Designing a Minibinder Against a Fungal Reductase

The target is 2,5-diamino-6-ribosylamino-4(3H)-pyrimidinone 5'-phosphate reductase from sordariomyceta, an enzyme of riboflavin biosynthesis; the sequence shown may be one domain of it.

Target sequence: MRRVRYNAAISLDGFIASPDGSTDWIVEDTSIDFDALYAQFDIYIMGRKTYEVVTSHGDFNPLGSKAKENVIVVSREMKQEEYPNITILQNGFIDTIRRLKSQDGKDIWFMGGGQLAAPLLEAGLIDTFEMAIMPAVLGKGIKMIAESDKTDKAGYSLDLTGLEKLDKSGIVILKYAVRYGK

The binder is a minibinder of 69 residues.

Starting design: KLKRFFFTKMLRILYEFVEEMKELRKKHPGGGTEEALKIIEKYLKKAKENLSEKDFEEFYEKLLRHAKQ

Structure prediction before any mutation:
């Protein structure tokens, strides 16, 4: 069994990026042990825009050494033949992710963005929110979860599973488990 | 700007190496071989002291690519 963990940096008011896609408001904090964090995962799932941000780093892409089957991008526009070093999912990504969750392995890092977060949450596939809340308010931007047109959903309850204040940066790490069926 | 928030130790050390090599190339266009070797030795030592063997091997391969520029 694998957990799908939505792990991202967000503004205090719930955005993952400025309207133009900029993340200049995200601050560093070297007290965070990202080696230990990456070691908890063997599958990385994201949308196209998040993939473009990650790969813009060249040799600094933290996923560059990962196996093709472990780096998964959900996109209707990206074609697998053009991206030989990663796995492209188009239609049927919900069933594929459900199957991955049922397999033995480390956890799944869902890296964003908000357009992909919405259908995953609706399908009951997001197990946790693990957010680094930056000391920033954007006022507008790209939401961590895009709005859904499905009006019969009342939202989701969360159970607090972790809280840490990082004194050096003012970042707050919040971890919630999603409670489905309530 | 490069989004360093998510960097592992290996990537952070590599970033520092690349930045120091960029500054050297500004100061010594077309030269600076002895200074470059000193920077390489400095960062190989830092990486050896701080990284696992697996991460050091990845760092070494990437360092060589950036040193050849």

Where does this binder sit? Its first stretch, a loop, runs along the target with Phe5 against an apolar patch that includes target Ile26, Phe34 and Met134, while Phe6 packs on target Phe34 and Trp109. Helix 1 lays Leu11, Leu14, Tyr15 and Val18 over target Phe60. Helix 3 brings Lys62, Arg65 and His66 to target Asp59. Acidic target residues Glu28 and Asp35 lie near the loop and the start of helix 1.

Structures and outcomes here are computed, not measured: a structure prediction model scored each interface, and each verdict on binding rests on that score. Each candidate is compared with the working design, the best so far, which is at first the starting design. Edits made together share one outcome.

1. Problem: Three edits come together: phenylalanine 6 to leucine in the loop, and arginine 12 to lysine and tyrosine 15 to proline in helix 1. Phe6 packs on target Phe34 and Trp109, and its backbone hydrogen-bonds to Tyr38; Arg12 packs on target Thr30, and Tyr15 on Phe60. Which label fits: beneficial, detrimental or neutral? Solution: Detrimental, the prediction says, and by a large margin. The model finds no placement it trusts for the three new residues, so there are no new contacts to read. Proline fits poorly inside a helix, which may contribute, but the trio cannot be separated. The working design stands.

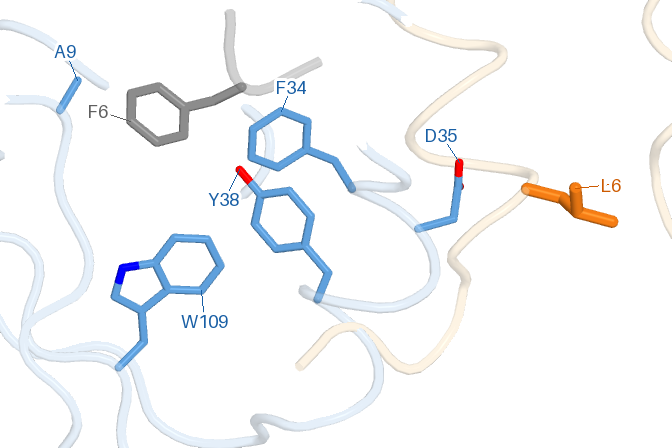
Binder phenylalanine 6 to leucine, with the old side chain in gray, the new one in orange and target residues, among them Phe34, Tyr38 and Trp109, in blue. These views use one predicted model apiece and draw its polar contacts as dashes; some don't hold up in repeat predictions, and the text doesn't count them.

2. Problem: Now take lysine 9 to threonine, at the start of helix 1, with glutamate 58 to tyrosine, in helix 3. The backbone of Lys9 hydrogen-bonds to target Asp35, while Glu58 only brushes Ser65. Does predicted binding go up, down or stay flat? Solution: Up, by a plain step in the prediction, and both edits are carried forward. Thr9 keeps the backbone bond and adds a side-chain hydrogen bond to Asp35. Tyr58 packs on target Gly64 and Ser65 and hydrogen-bonds to the backbone of Asp59. The pose shifts too: Arg4 trades its salt bridge with Glu28 for a backbone hydrogen bond, and Phe5 leaves Ile32 and Phe34. Perhaps tyrosine helps by being both aromatic and able to hydrogen-bond.

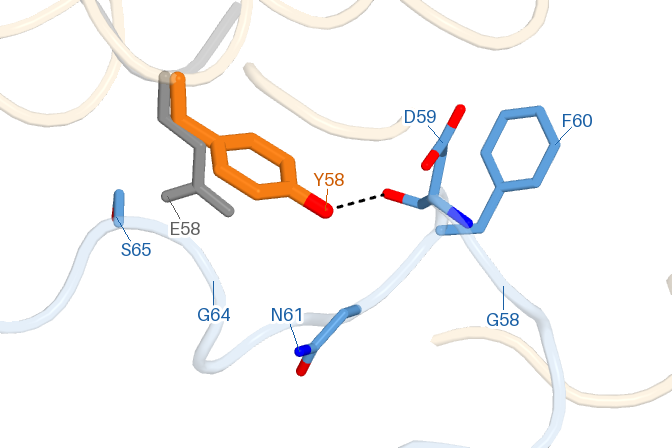
Binder glutamate 58 to tyrosine, beside target Asp59, Gly64 and Ser65.

3. Problem: Consider phenylalanine 7 to valine in the loop and leucine 11 to histidine in helix 1. Phe7 makes only light contact with target Phe34, but Leu11 packs on Phe60, Asn61 and Pro62. Does the pair compromise binding relative to the working design? Solution: Yes, it is predicted to compromise it severely, and neither edit is kept. The model cannot place either new residue with confidence. Histidine is more polar than leucine and probably suits the apolar faces of Phe60 and Pro62 less well, though the valine may share the blame.

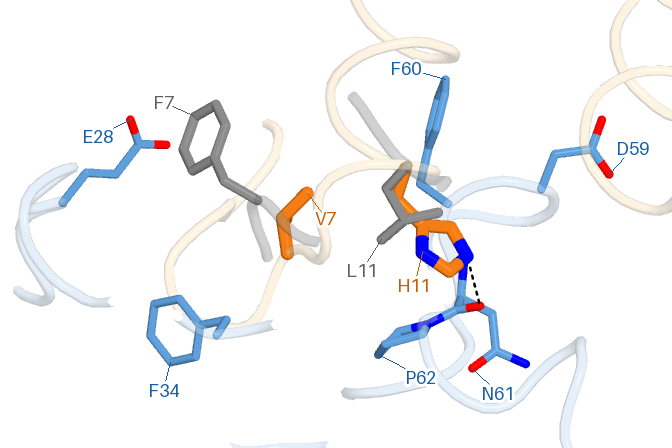
Binder phenylalanine 7 to valine and leucine 11 to histidine, near target Phe34, Phe60, Asn61 and Pro62.

4. Problem: The same loop position returns with phenylalanine 7 to methionine, joined by tyrosine 15 to phenylalanine in helix 1. Phe7 still only grazes target Phe34; Tyr15 packs on Phe60. Is this candidate likely to be harmful to binding? Solution: No, it is likely beneficial, a plain predicted gain, and both edits join the working design. Yet the listed contacts hardly change: Met7 also grazes Phe34, and Phe15 packs on Phe60 as the tyrosine did. Contacts alone therefore do not explain the gain. Losing a polar hydroxyl beside an apolar partner may help at position 15.

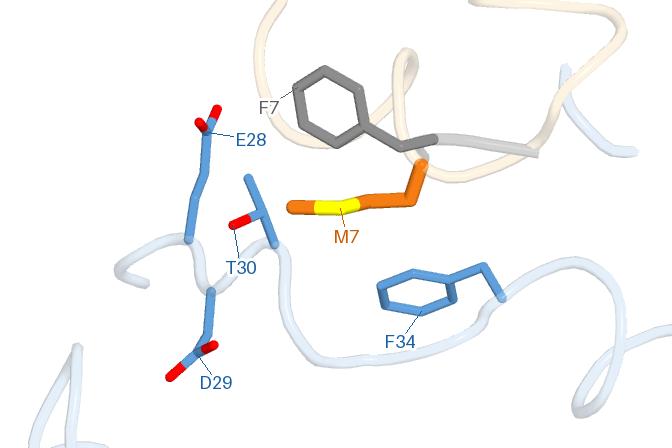
Binder phenylalanine 7 to methionine, with target Phe34 and Glu28 nearby.

5. Problem: Lysine 1 to aspartate, at the very start of the loop, arrives with phenylalanine 15 to arginine in helix 1. The backbone of Lys1 hydrogen-bonds to target His57, and Phe15 packs on Phe60. Beneficial, detrimental or neutral? Solution: Detrimental, by a plain predicted margin; the working design is unchanged. Asp1 merely comes near His57, without the backbone bond, and Arg15 touches Phe60 only lightly. Phe6 gains packing on target Met111, which does not make up the difference. A charged side chain is probably a poor replacement for an aromatic one against Phe60.

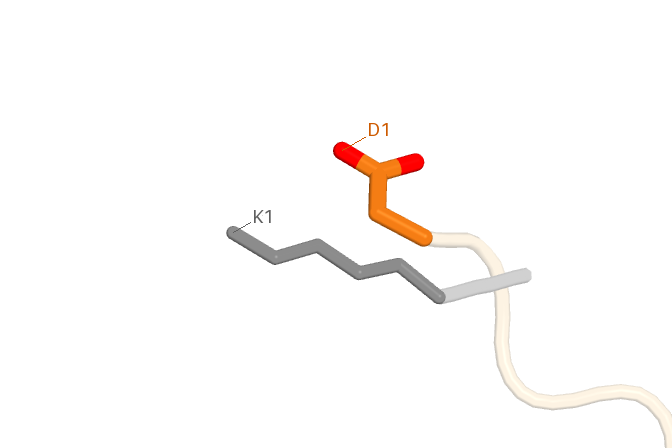
Binder lysine 1 to aspartate, with no target residue close enough to be drawn.

6. Problem: Three loop edits follow: lysine 3 to valine, arginine 4 to lysine and methionine 7 to leucine. Lys3 has no lasting contact with the target, Arg4 lightly meets Ile26 and Glu28, and Met7 grazes Phe34. Up, down or flat? Solution: Down, and far down, by the model's reckoning, so all three are dropped. Curiously, the contacts look fuller: Val3 packs on target His57, Lys4 on Val27 and Glu28, and Leu7 lightly meets Glu28 and Phe34. They do not explain the loss.

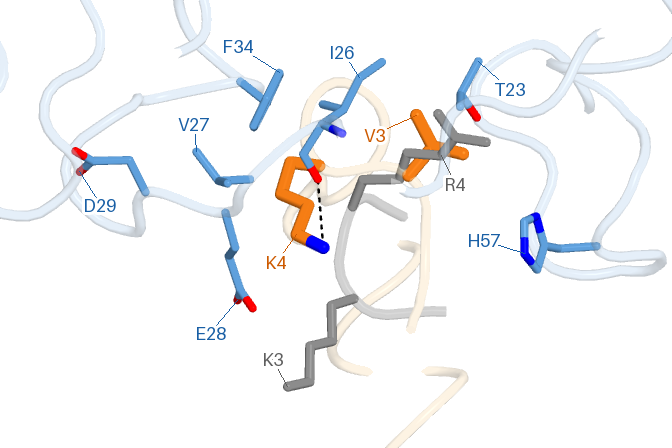
Binder lysine 3 to valine and arginine 4 to lysine, around target Val27, Glu28 and His57.

7. Problem: Next come lysine 1 to arginine in the loop and methionine 10 to arginine in helix 1. Lys1 offers its backbone hydrogen bond to target His57; Met10 lightly touches Asn61 and Ser65. Does this candidate compromise binding? Solution: Yes, by a large predicted margin, and the working design stays put. Arg10 gains a hydrogen bond to Ser65, but Arg1 holds nothing steadily. As the pose shifts, Lys3 reaches Asp24 and Phe5 packs on Ile32, while Thr8 loses Phe34, Leu11 loses Asn61 and Leu14 loses Asp59. The new polar contacts apparently do not repay the lost packing.

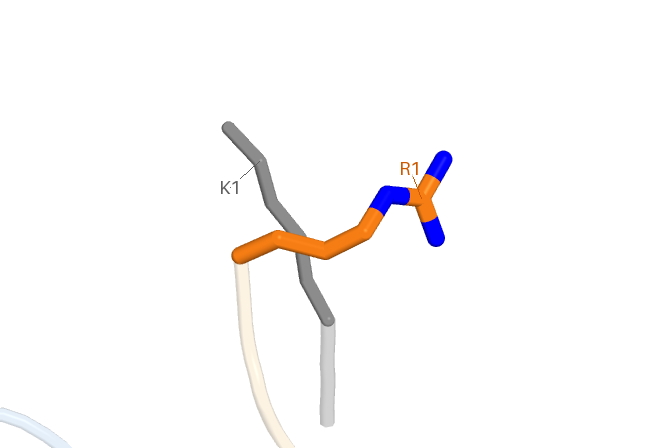
Binder lysine 1 to arginine, with no target residue close enough to be drawn.

8. Problem: Arginine 4 to histidine and phenylalanine 5 to methionine sit side by side in the loop. Arg4 lightly meets target Ile26 and Glu28, and Phe5, since the pose shifted, has no steady partner. Is the pair likely to be harmful? Solution: No, likely neutral: predicted binding is about the same, and the edits are not carried forward. His4 hydrogen-bonds to and packs on Glu28, and Met5 packs on Ile26. Methionine is apolar like phenylalanine, which may be why the swap is tolerated, but the added contacts bring no predicted gain.

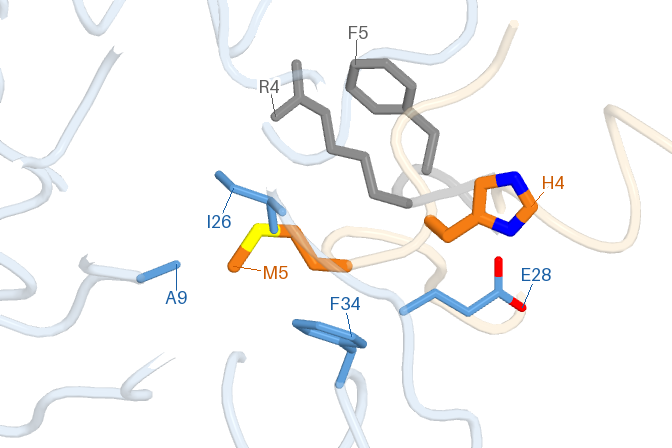
Binder arginine 4 to histidine and phenylalanine 5 to methionine, near target Ile26 and Glu28.

9. Problem: Three edits span the interface: phenylalanine 5 to glutamine and threonine 8 to arginine in the loop, and lysine 62 to histidine in helix 3. Phe5 has no steady contact, Thr8 packs on target Phe34 and Tyr38, and Lys62 packs on Asp59 and forms a salt bridge with it. Which label: beneficial, detrimental or neutral? Solution: Detrimental, with a large predicted loss, and nothing is kept. Gln5 hydrogen-bonds to His57 and packs there and on Pro62. Arg8 packs on Tyr38 and Pro62 and hydrogen-bonds to the backbone of Pro62, but sits close to the target's Lys66. His62 keeps a hydrogen bond to Asp59 without the salt bridge. Like charges at Arg8 and Lys66 may be part of the cost.

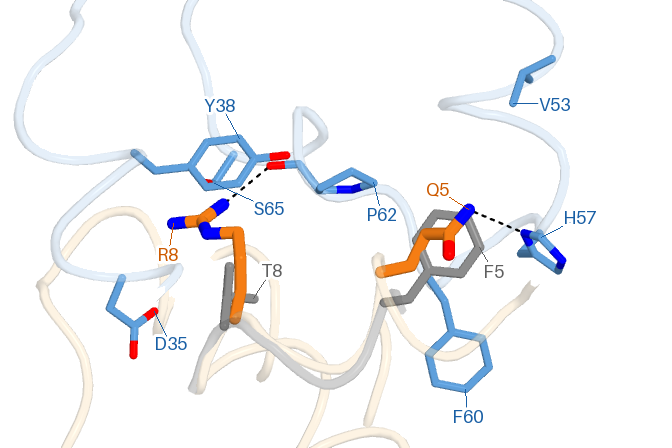
Binder phenylalanine 5 to glutamine and threonine 8 to arginine, near target Tyr38, His57 and Pro62.

10. Problem: Lysine 3 to arginine in the loop is paired with tyrosine 58 to valine in helix 3. Lys3 touches nothing steadily; Tyr58 packs on target Gly64 and Ser65 and hydrogen-bonds to the backbone of Asp59. How does predicted binding move: up, down or not at all? Solution: Down, by a wide margin, so the working design remains. Arg3 gains a good deal, with a salt bridge to Asp24, a hydrogen bond to the backbone of Thr23 and packing on His57. Val58 holds nothing, and the pose shifts, costing Thr8, Leu11 and Leu14 their contacts with Phe34, Asn61 and Asp59 respectively. Valine is smaller than tyrosine and its side chain cannot hydrogen-bond, a likely handicap here.

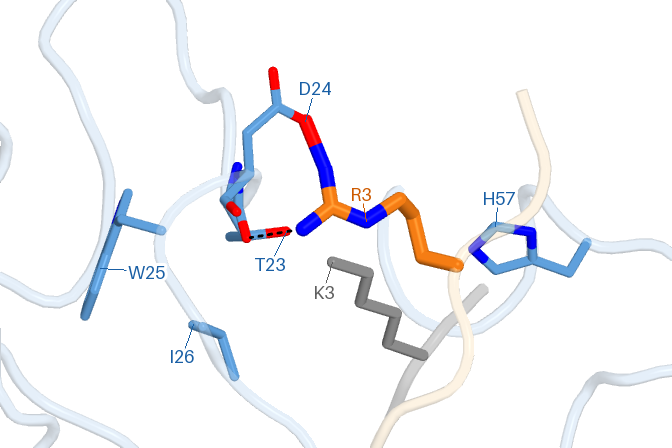
Binder lysine 3 to arginine, beside target Thr23, Asp24 and His57.

11. Problem: Here lysine 1 to methionine in the loop joins two helix 3 edits, lysine 54 to glutamate and lysine 62 to arginine. The backbone of Lys1 bonds to target His57, Lys54 lightly meets Ser65 and Ala67, and Lys62 pairs with Asp59. Is binding compromised? Solution: Yes, heavily, according to the prediction, and none of the edits survives. Met1 stays near His57 but loses the backbone bond, and Glu54 still grazes Ser65. Arg62 keeps both the packing and the salt bridge with Asp59, as expected of another positive side chain. So small a change in contacts does not account for so large a drop.

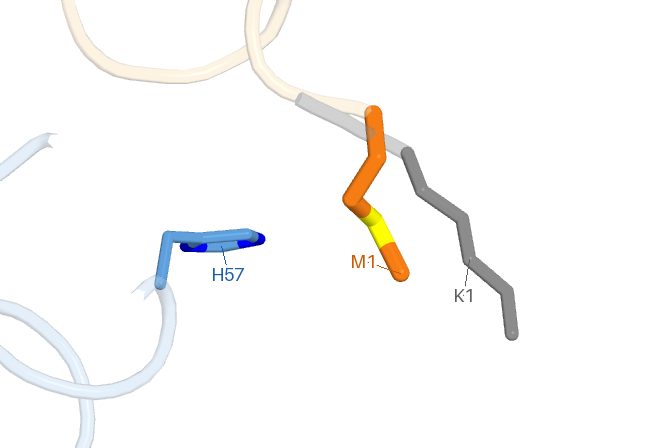
Binder lysine 1 to methionine, beside target His57.

12. Problem: Try phenylalanine 5 to tyrosine in the loop, threonine 9 to glycine at the start of helix 1, and arginine 65 to tyrosine in helix 3. Phe5 has no steady contact, Thr9 bonds to target Asp35 through both backbone and side chain, and Arg65 forms a salt bridge with Asp59. Is this likely to be harmful? Solution: Yes, likely harmful, by a plain predicted margin, and the working design holds. Tyr5 gains a backbone hydrogen bond to Tyr38 and packs on Val54 and Met111. Gly9 keeps only the backbone bond, and Tyr65 barely reaches Asp59. Both lost side-chain interactions involved acidic target residues, which glycine and tyrosine probably serve less well.

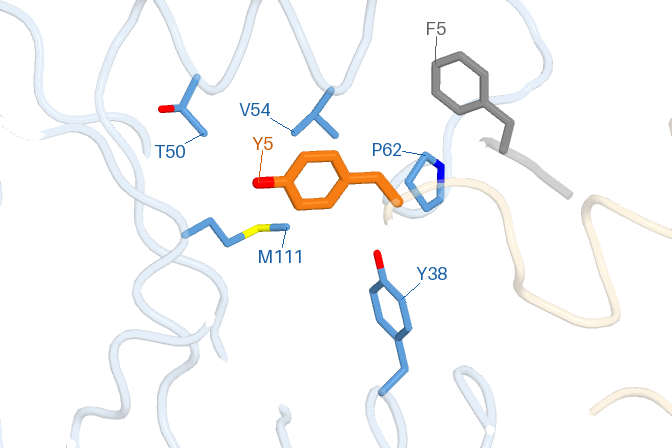
Binder phenylalanine 5 to tyrosine, near target Tyr38, Val54 and Met111.

13. Problem: Lysine 1 to methionine returns with new company: leucine 14 to isoleucine in helix 1 and lysine 62 to glutamine in helix 3. Lys1 has its backbone bond to target His57, Leu14 packs on Asp59 and Phe60, and Lys62 packs on and pairs with Asp59. Pick a label. Solution: Detrimental, with a large loss predicted; all three are set aside. Met1 has no lasting contact, Ile14 keeps Phe60 but not Asp59, and Gln62 packs on Asp59 without a salt bridge. Glutamine carries no charge, so the loss of that pairing is a reasonable suspect.

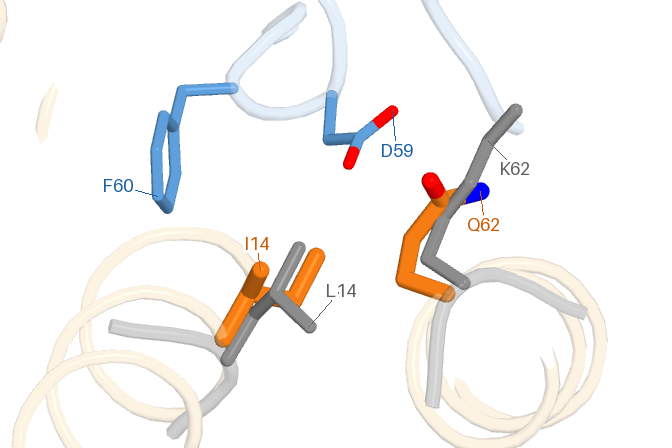
Binder leucine 14 to isoleucine and lysine 62 to glutamine, beside target Asp59 and Phe60.

14. Problem: Phenylalanine 6 to proline in the loop meets tyrosine 58 to histidine in helix 3. In the current pose Phe6 has no steady contact, whereas Tyr58 packs on target Gly64 and Ser65 and bonds to the backbone of Asp59. Up, down or flat? Solution: Down, and sharply, in the model's view; neither edit is adopted. Pro6 does well on paper, packing on Phe34, Tyr38 and Trp109 with a backbone hydrogen bond to Tyr38, and Phe5 gains Val54 and Met111. His58, however, holds nothing, and the shifted pose again separates Thr8 from Phe34, Leu11 from Asn61 and Leu14 from Asp59. Histidine is smaller than tyrosine and may not reach the same partners.

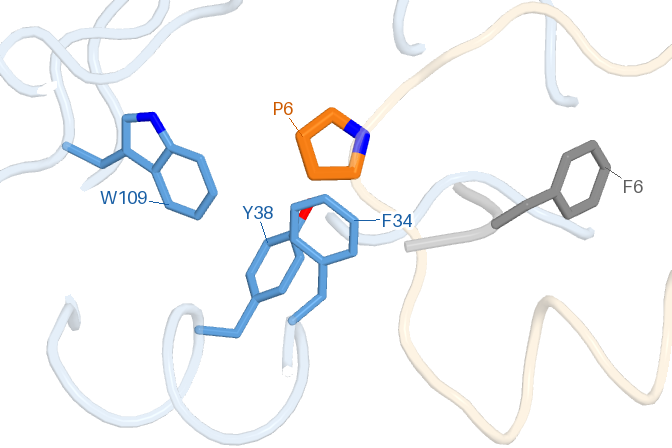
Binder phenylalanine 6 to proline, against target Phe34, Tyr38 and Trp109.

15. Problem: Two asparagines are tested at once, arginine 4 to asparagine in the loop and tyrosine 58 to asparagine in helix 3. Arg4 lightly meets target Ile26 and Glu28; Tyr58 has its packing on Gly64 and Ser65 and its bond to the Asp59 backbone. Does the candidate weaken binding against the working design? Solution: Yes, it is predicted to do so by a large margin, and the working design is kept. Asn4 finds no steady partner, Asn58 only brushes Ser65, and the same three packing contacts of Thr8, Leu11 and Leu14 disappear as the pose shifts. Asparagine is polar but small and not aromatic, so it probably cannot replace the tyrosine's packing.

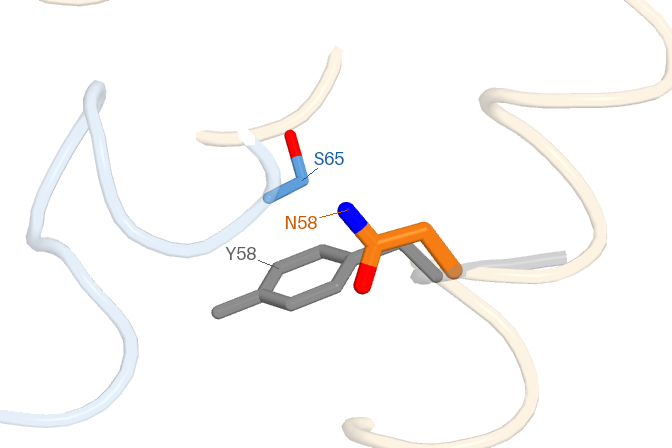
Binder tyrosine 58 to asparagine, beside target Ser65.

16. Problem: Three edits again: arginine 4 to leucine and phenylalanine 6 to tyrosine in the loop, and leucine 11 to alanine in helix 1. Arg4 lightly meets target Ile26 and Glu28, Phe6 has no steady contact, and Leu11 packs on Phe60, Asn61 and Pro62. Likely harmful? Solution: No, likely beneficial, a plain predicted gain, and all three go into the working design. Tyr6 packs on Ala8, Phe34, Leu37 and Trp109, hydrogen-bonds to Asn7 and to the backbones of Ala8 and Ala9, and makes a backbone bond to Tyr38. Leu4 packs on Glu28 and bonds to it through its backbone; Phe5 gains Ala9, Ile32 and Ala132. Ala11 keeps only Phe60. Tyrosine's mix of aromatic ring and hydroxyl plausibly suits this mixed pocket, though the trio shares the credit.

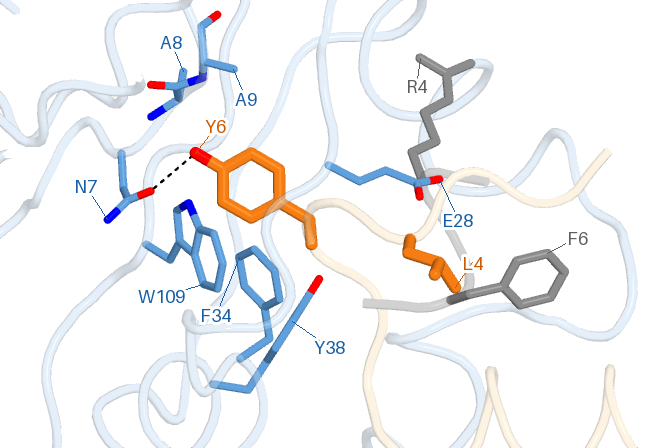
Binder arginine 4 to leucine and phenylalanine 6 to tyrosine, among target Asn7, Ala8, Glu28, Phe34 and Trp109.

17. Problem: Methionine 7 to leucine in the loop is combined with alanine 11 to asparagine in helix 1. Met7 now packs on target His57 and Pro62, and Ala11 on Phe60. Beneficial, detrimental or neutral? Solution: Detrimental, by a large predicted margin, and the working design is untouched. Leu7 only grazes Phe34 and Phe60, and Asn11 lightly touches Asp59 through Pro62 without packing on any of them. Nearby, Lys3 loses its hydrogen bond to the backbone of Thr23, Tyr6 its packing on Leu37 and Thr8 its packing on Pro62. A polar asparagine is probably less at ease than alanine against Phe60.

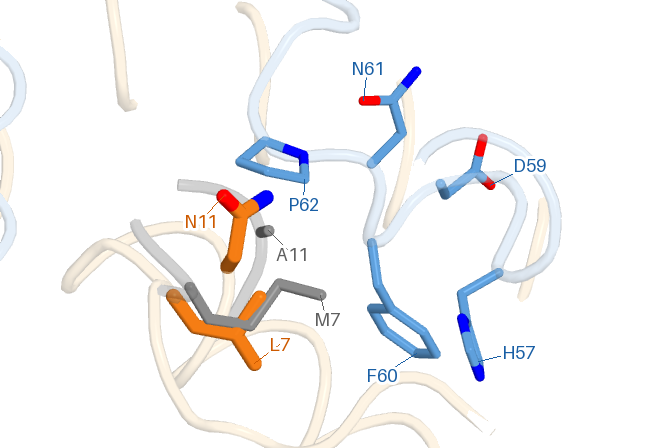
Binder methionine 7 to leucine and alanine 11 to asparagine, near target His57, Phe60 and Pro62.

18. Problem: Take leucine 4 to isoleucine in the loop and lysine 62 to arginine in helix 3. Leu4 packs on target Glu28 and bonds to it through its backbone; Lys62 packs on Asp59 and forms a salt bridge with it. Up, down or flat? Solution: Down, again by a large margin in the prediction, and both edits are left out. Ile4 turns to His57 and Phe60 and gives up Glu28, while Arg62 keeps both of its contacts. Met7 loses His57 and Pro62, and Lys3 its bond to the backbone of Thr23. Leucine and isoleucine are equally apolar, so side-chain shape may matter more than polarity at position 4.

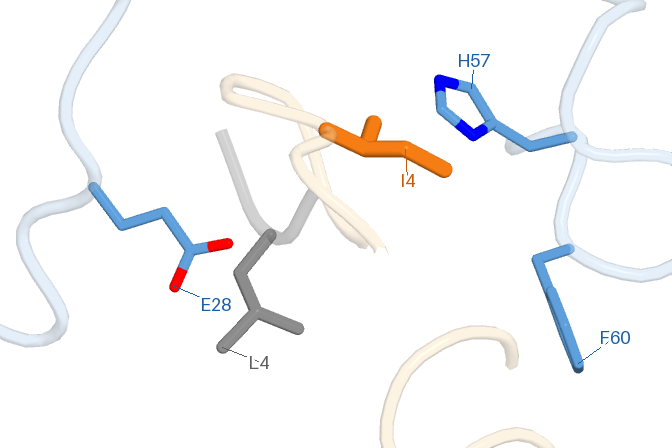
Binder leucine 4 to isoleucine, beside target Glu28, His57 and Phe60.

The overall best is the design formed at candidate 16, predicted to be far better than the start. It carries leucine 4, tyrosine 6, methionine 7, threonine 9, alanine 11, phenylalanine 15 and tyrosine 58.

Final design: KLKLFYMTTMARILFEFVEEMKELRKKHPGGGTEEALKIIEKYLKKAKENLSEKDFEYFYEKLLRHAKQ

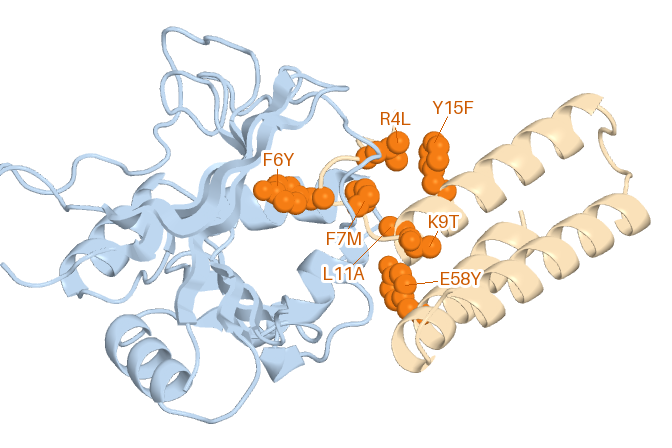
The whole final complex, with the target in pale blue, the binder in pale orange and the side chains that differ from the start as orange spheres.

What, then, does this target want from a binder? The predictions favor a loop that fills the pocket around target Phe34 and Trp109 with an aromatic residue that can also hydrogen-bond, as Tyr6 does. Next to it, position 5 seems to want an apolar side chain: methionine is tolerated, while the candidates with glutamine or tyrosine fare worse. Position 4 is best filled by leucine, and position 7 by methionine rather than leucine or valine.

Over Phe60, helix 1 is favored with apolar residues: a small one at 11, leucine at 14 and an aromatic one at 15. Histidine or asparagine at 11, and arginine or proline at 15, all appear in losing candidates. At 9, threonine's side chain adds a bond to Asp35 that glycine cannot.

In helix 3, Tyr58 is the steadiest lesson: valine, histidine and asparagine each lose its contacts, and each comes with a large predicted loss. Positive charges at 62 and 65 suit acidic Asp59, yet arginine at 62 keeps the salt bridge and still appears in two losing candidates, so lysine is the safer choice, for reasons the contacts do not show. Extra positive charge near the target's Lys66 is best avoided, as are changes to Lys1, whose backbone bond to His57 disappears in every candidate that alters it.

No edit here is ever tested alone, so each of these preferences is a lead to follow, not a settled rule.